The target was a bacterial SH3 domain from Lachnospiraceae, possibly one domain of a larger protein. Its site, addressed by an antibody Fv, combined a largely hydrophobic patch of strands and loops with exposed backbone and a nearby glutamate.

Target sequence: MSEERKENQSVQTAASDTKNENIKILGVIESCGYLRVRKEPNKEADVIATIPVGTMVELVNDEVIDGFYAVHIEAGDGYCMADYIHITYPEKE

Starting design: VH: QVQLVQSGAEVKKPGSSVKVSCKASGGSFSLFAIHWVRQAPGQGLEWIGRILAFLDLTNYNQKFKGRATITADKSTSTAYMELSSLRSEDTAVYYCAKSGQPSSFYFDYWGQGTLVTVSS VL: QIQLTQSPSSLSASVGDRVTITCSASSSFNPLYWYQQKPGKAPKAWIYYTSFLQSGVPSRFSGSGSGTDYTLTISSLQPEDFATYYCQQQYGLLATFGGGTKVEIK

This is the structural model for those sequences.
Amino acid sequence: MSEERKENQSVQTAASDTKNENIKILGVIESCGYLRVRKEPNKEADVIATIPVGTMVELVNDEVIDGFYAVHIEAGDGYCMADYIHITYPEKE
Amino acid sequence: QVQLVQSGAEVKKPGSSVKVSCKASGGSFSLFAIHWVRQAPGQGLEWIGRILAFLDLTNYNQKFKGRATITADKSTSTAYMELSSLRSEDTAVYYCAKSGQPSSFYFDYWGQGTLVTVSS
Amino acid sequence: QIQLTQSPSSLSASVGDRVTITCSASSSFNPLYWYQQKPGKAPKAWIYYTSFLQSGVPSRFSGSGSGTDYTLTISSLQPEDFATYYCQQQYGLLATFGGGTKVEIK
Repeated sequence: MSEERKENQSVQTAASDTKNENIKILGVIESCGYLRVRKEPNKEADVIATIPVGTMVELVNDEVIDGFYAVHIEAGDGYCMADYIHITYPEKE
Repeated sequence: QVQLVQSGAEVKKPGSSVKVSCKASGGSFSLFAIHWVRQAPGQGLEWIGRILAFLDLTNYNQKFKGRATITADKSTSTAYMELSSLRSEDTAVYYCAKSGQPSSFYFDYWGQGTLVTVSS
Repeated sequence: QIQLTQSPSSLSASVGDRVTITCSASSSFNPLYWYQQKPGKAPKAWIYYTSFLQSGVPSRFSGSGSGTDYTLTISSLQPEDFATYYCQQQYGLLATFGGGTKVEIK
């Protein structure tokens, strides 16, 4: 096969790369009153924000890094413990 | 870009109810948090409440609990705010606004406002 | 319950002046935002997360603060900056606005 298909993707790159096609990933905050958003994906990193239960956060992607998801917040990207997030994929736009 | 278009001005009598609509376009309505804010003549801004349309989940300023009801119709991308038991001090411009991120209360887009006049 | 004390309630200044508006919050560690409103119009998003300018906001505007004390500064006042400015803070799933500061140009 040509080199364009070595990752099981034609012009549309590998499946993990298709996340950049405007597929939104939301995290519903569960099992805590407030979820900390940290600067780095570890429990010792500075807390840059908190997100209360009863709302949701947009994820950067669905990959787990050291037990954390990367999330979008207004001040920039941060990291939240995956244990408190239920991932959902809202209907396409 | 996101647009929020509200229903027209209303004149109401004390004791009645009003329902203001806010139609969204230019984005994914299910991802929006829609907030309602009012401004009495010559006064400041006052937050009423919000809805997360995806979760059908509402939160209210305690001042309006029992009188305000916020709803959303995802099929028409429209949010509604109903205020009951109207009094003259409810005369205000009512705005809908969208948060920039679902967890945020930063209102990056605003409707044009709906004047509600309560007079006998 | 969050309380926001915004001062002054109004001010008059000349074109080119440096203008500073303050907002004192009763709680730290919560996001603070600023809005501009002109007469007869809806508020506009202006500054988010204390210091980040909304797209399209002129660079003469700046926001700063920490803990409970926040400021909006206009380094060189222009005629189009005549407006009322509101601070707002999020606390959990609640929002509270400051009382507003009306900026009038002499």

All structures and outcomes here were computed predictions, with no experimental check. Numbering runs sequentially along each chain, not by an antibody scheme.

At the start, CDR-H2 lay against target Gly54 to Met56, while CDR-H3 paired its backbone with Met56 and joined VL in contacting target Glu74.

The first candidate put proline in place of VH Leu31, which rested against target Lys24, Leu26 and Pro90, and aspartate in place of VH Gln101, which grazed target Glu58, His72 and Glu74. It scored far above the start and became the running best. Pro31 kept the Leu26 contact, while Asp101 met target Ile73 and hydrogen-bonded to the Glu74 backbone despite their like charges. The pose shifted, bringing CDR-H1 onto target Ile23 and Glu93. This reseating may explain the gain, but neither replacement could be credited alone.

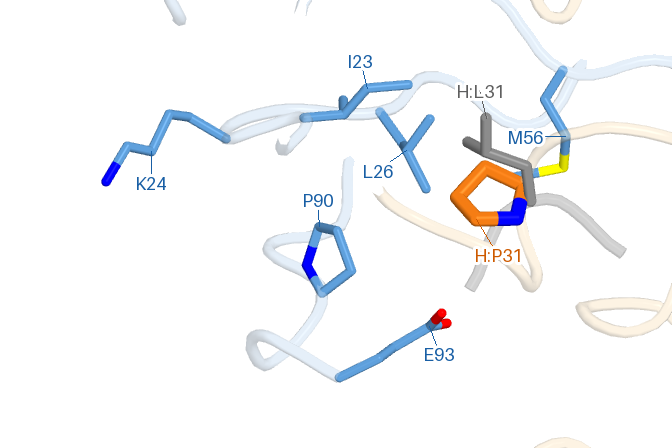
Proline (orange) in place of VH Leu31 (gray), with target residues including Lys24, Leu26 and Pro90 in blue. Here and below, any dashes link polar atoms that lie close in one sampled model; some don't hold up in repeat predictions, and the text doesn't count them.

Next came leucine in place of both VH Phe54, which touched target Met56 and Thr88, and VL framework Tyr48, which touched target Glu74. Predicted binding was much weaker than for the running best. No reliable pose emerged; losing either ring may have removed needed packing.

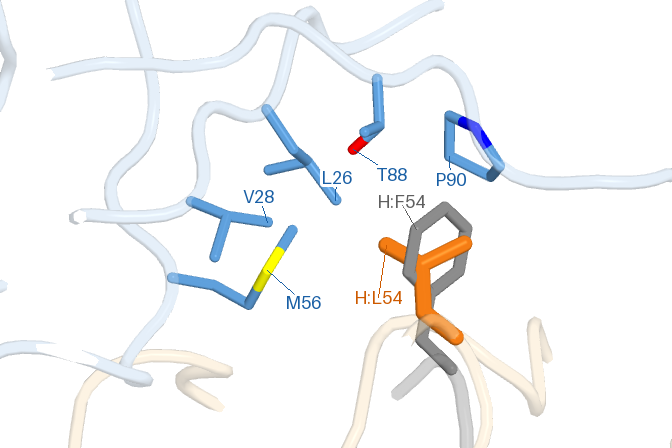
Leucine in place of VH Phe54, with target Leu26, Met56 and Thr88.

Aspartate in place of VH Leu52, which lay against target Thr55 and Met56, was paired with proline in place of VL Ser28, which had no consistent contact. The pair greatly underperformed the running best in silico, and the complex could not be modelled with confidence. Burying a charge against methionine was a plausible cause, though proline might also have distorted CDR-L1.

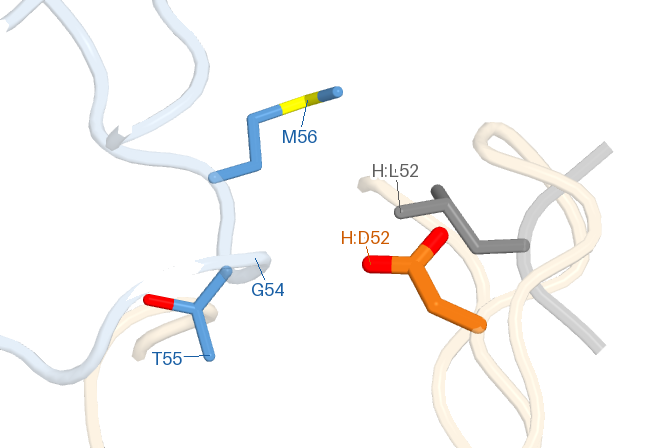
Aspartate in place of VH Leu52, with target Gly54, Thr55 and Met56.

Another candidate had isoleucine in place of VH Pro31, which touched target Leu26, and leucine in place of VH Asp101, which touched target Ile73 and bonded to the Glu74 backbone. It scored far below the running best. Ile31 made the original leucine's contacts, Leu101 packed without the hydrogen bond, and CDR-H1 lost target Ile23 and Glu93. Together they appeared to restore the starting arrangement.

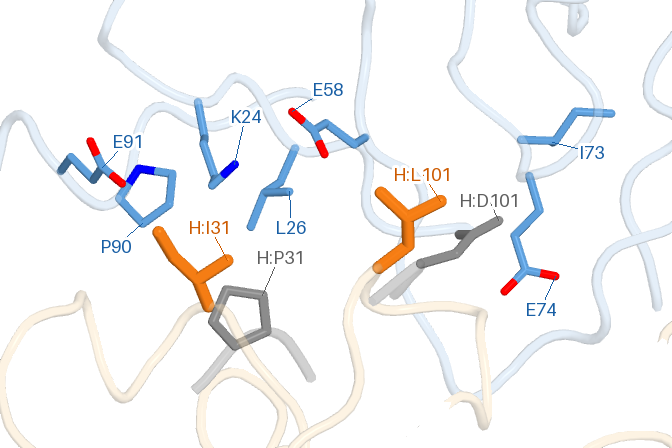
Isoleucine and leucine in place of VH Pro31 and Asp101, with target Lys24, Leu26, Ile73 and Glu74.

Tyrosine was then tried in place of VH Gly27, a CDR-H1 residue that only brushed target Glu21. It was predicted to be beneficial and joined the running best. Tyrosine itself hardly touched Glu21 either, so its contacts did not explain the gain. The effect may have been indirect: in a shifted pose, VH Pro102 traded target Val57 for Leu26 and a backbone hydrogen bond with Met56, although contacts with target Ile73 and Tyr34 were lost elsewhere.

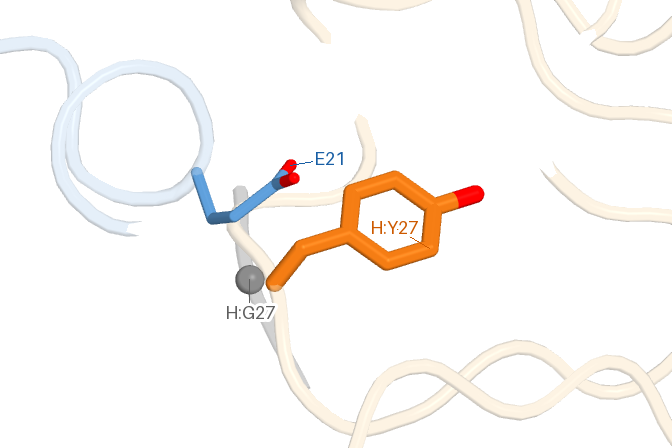
Tyrosine in place of VH Gly27, with target Glu21.

In CDR-H3, lysine went in place of VH Ser103, which sat against target Ile51 and paired its backbone with Met56. This was predicted to be strongly deleterious. No dependable pose resulted; a long, charged side chain probably could not fit where the backbones met.

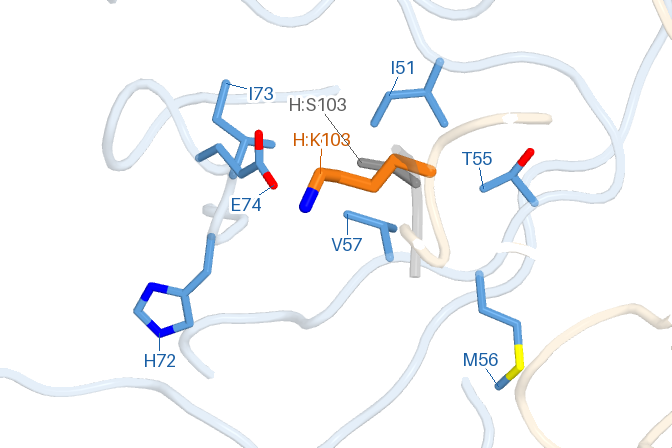
Lysine in place of VH Ser103, with target Ile51, Met56 and Ile73.

Proline in place of VH Tyr27 altered the residue skimming target Glu21. It scored far below the running best. Proline packed against target Glu21 and Asn22, but the pose moved: VH Pro31 lost target Ile23, and VH Pro102 lost Leu26 and its backbone bond to Met56. Constraining the loop here may have cost more than the new packing returned.

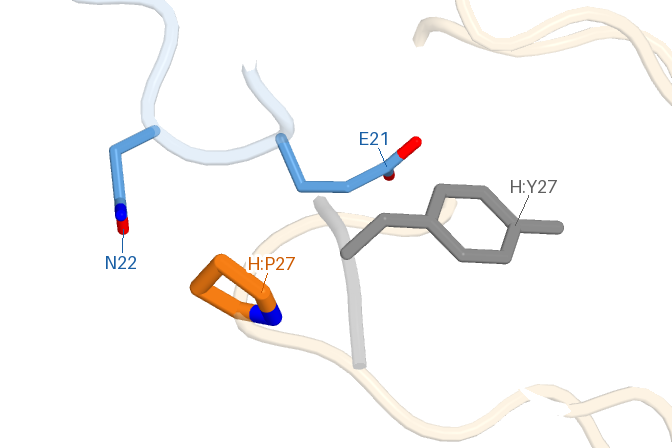
Proline in place of VH Tyr27, with target Glu21 and Asn22 and the old binder laid onto the new pose.

Tyrosine in place of VH Asp101, still bonded to the target Glu74 backbone, came with leucine in place of VL Phe52, a CDR-L2 residue by then without a stable contact. The pair was predicted to be neutral and was not kept. In a shifted pose, Tyr101 bonded to the target Asp17 backbone and lay against Asp17 to Lys19, Ile73 and Glu74, while Leu52 grazed Glu74. The added contacts may only have offset the lost Glu74 bond.

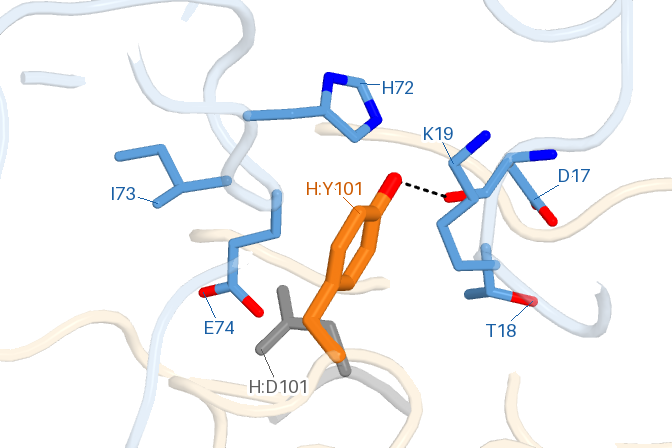
Tyrosine in place of VH Asp101, with target Asp17, Thr18, Lys19 and Glu74.

Serine alone was tried in place of the disengaged VL Phe52. It scored about level with the running best, which stood. Serine only brushed target Gln12, suggesting that this position contributed little.

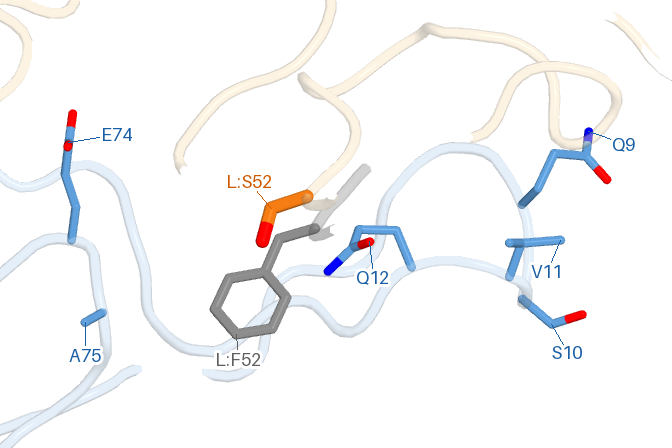
Serine in place of VL Phe52, with target Gln12, Glu74 and Ala75.

Tyrosine in place of VH Asp101, beside target Glu74, was also combined with valine in place of VL Gln90, which lightly touched target Pro52. Predicted binding was far weaker, with no trustworthy pose. Since Tyr101 had been tolerated earlier, suspicion fell on the valine, which may have disturbed CDR-L3, though it was never tested alone.

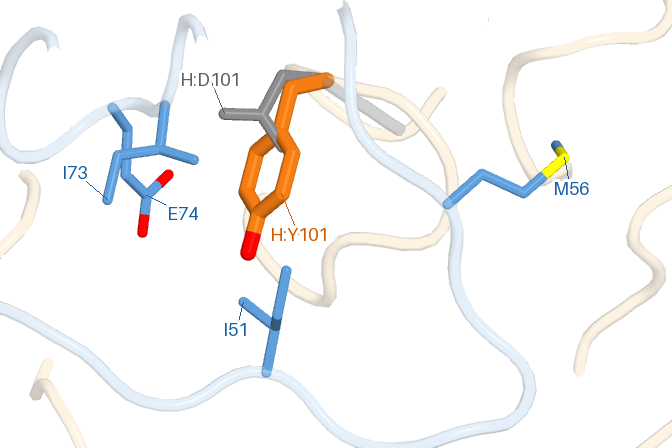
Tyrosine in place of VH Asp101, laid onto the earlier design's pose, with target Ile73 and Glu74.

Tyrosine in place of VL Phe52 added a hydroxyl to a ring lacking a regular target partner. It was predicted to be neutral and was set aside. The pose shifted, but tyrosine merely skimmed target Glu74 and Ala75, apparently too lightly to matter.

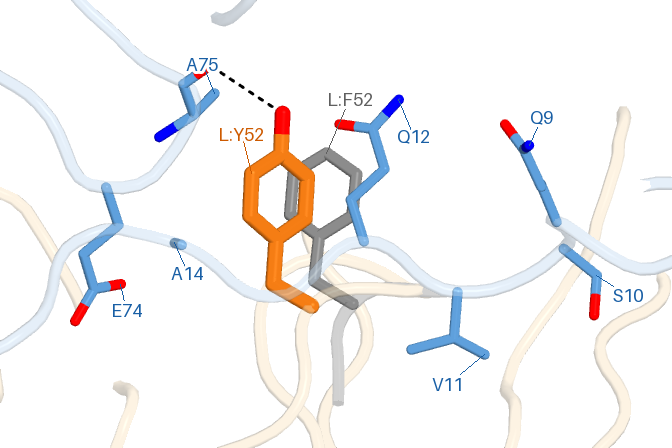
Tyrosine in place of VL Phe52, with target Gln12, Glu74 and Ala75.

That replacement was repeated alongside tryptophan in place of VH Tyr109, which grazed target Asp17. Predicted binding was essentially unchanged, and neither was kept. Trp109 found no lasting contact and VL Tyr52 scarcely reached target Ala75, so both seemed peripheral.

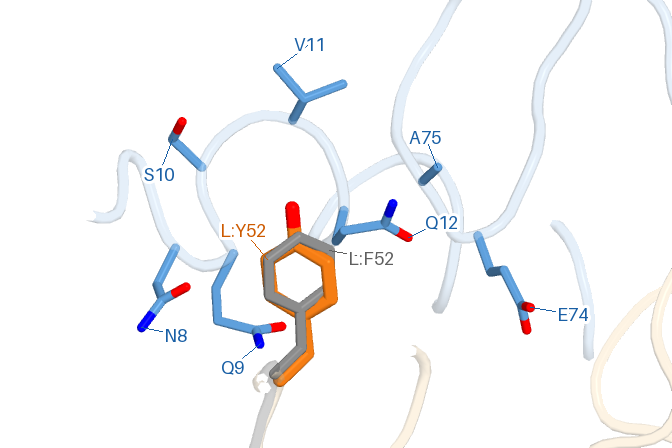
Tyrosine in place of VL Phe52 in the paired candidate, with target Glu74 and Ala75.

Tryptophan alone went in place of VH Asp101, which bonded to the backbone of target Glu74 while sitting near its negative charge. It outperformed the running best in silico and was carried forward. Trp101 hydrogen-bonded to the backbone and side chain of target Thr18 and packed against Thr18, Lys19, Ile73 and Glu74. VH Ser28 gained bonds to the target Glu21 and Ile23 backbones, and VH Asp108 a salt bridge with target Lys19. Tyrosine had also removed the charge without a net gain, so the indole's particular fit was the likelier explanation.

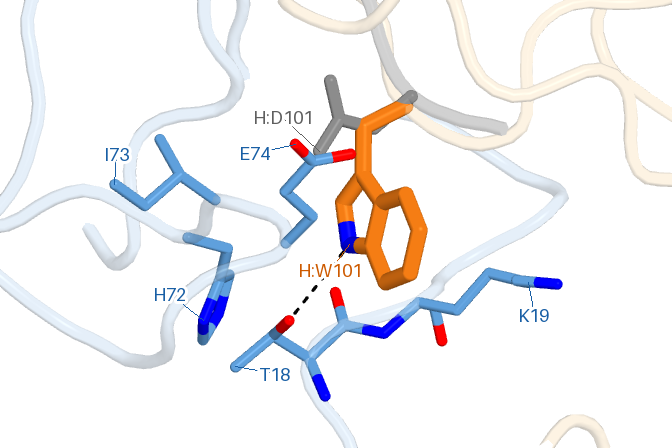
Tryptophan in place of VH Asp101, with target Thr18, Lys19, Ile73 and Glu74.

Lysine in place of VH Ser30, which hydrogen-bonded to target Glu93, accompanied methionine in place of VH Ser103, which met target Ile51 and Met56. The candidate scored far below the running best and gave no credible pose. Crowding at position 103 would fit the earlier lysine result there, but losing Ser30 could also have mattered.

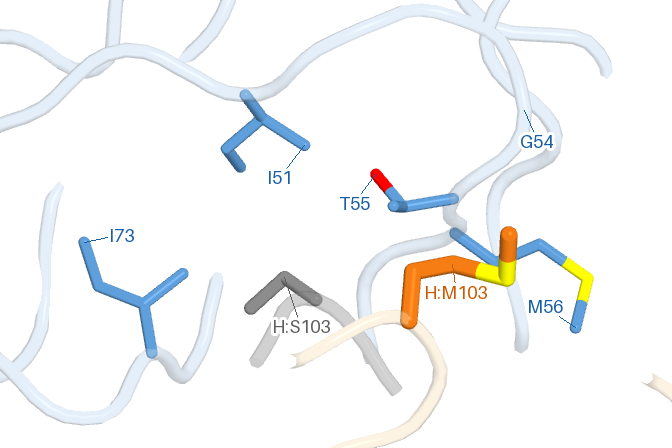
Methionine in place of VH Ser103, laid onto the earlier design's pose, with target Ile51 and Met56.

In CDR-L3, tyrosine went in place of VL Leu93, which rested on target Pro52 and Gly54. It underperformed the running best by a wide margin in silico. The pose shifted and the ring lay on target Val53 and Gly54, perhaps too bulky for leucine's seat beside Pro52.

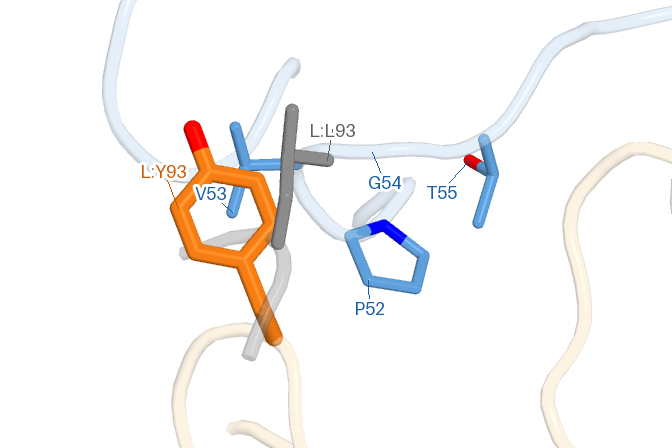
Tyrosine in place of VL Leu93, with target Pro52, Val53 and Gly54.

The best design overall carried VH Tyr27, Pro31 and Trp101, with VL unchanged. It scored far above the start, with a confidently predicted interface.

Final design: VH: QVQLVQSGAEVKKPGSSVKVSCKASGYSFSPFAIHWVRQAPGQGLEWIGRILAFLDLTNYNQKFKGRATITADKSTSTAYMELSSLRSEDTAVYYCAKSGWPSSFYFDYWGQGTLVTVSS VL: QIQLTQSPSSLSASVGDRVTITCSASSSFNPLYWYQQKPGKAPKAWIYYTSFLQSGVPSRFSGSGSGTDYTLTISSLQPEDFATYYCQQQYGLLATFGGGTKVEIK

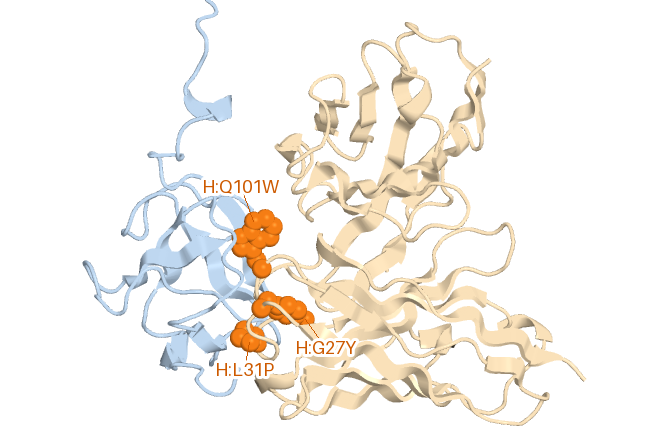
The whole final complex, with the target pale blue, the binder pale orange and side chains differing from the start as orange spheres.

The predictions favored hydrophobic cover for target Leu26, Val28 and Met56 from VH Leu52, Phe54 and Leu55, and backbone pairing with Met56 through VH Pro102 and a small Ser103. The best design also kept hydrogen bonds to target Glu74 from VH Ser104 and VL Tyr33, though neither was varied. Around this core, the predictions favored tryptophan at VH 101, spanning target Thr18 and Ile73, tyrosine over glycine or proline at VH 27, and leucine over tyrosine at VL 93. Proline at VH 31 was supported only in combination, while VL 52 and VH 109 mattered little. The predictions argued against long side chains at VH 103 and, less certainly because the replacements were paired, against a charge at VH 52, valine at VL 90 and losing the aromatic rings at VH 54 and VL 48.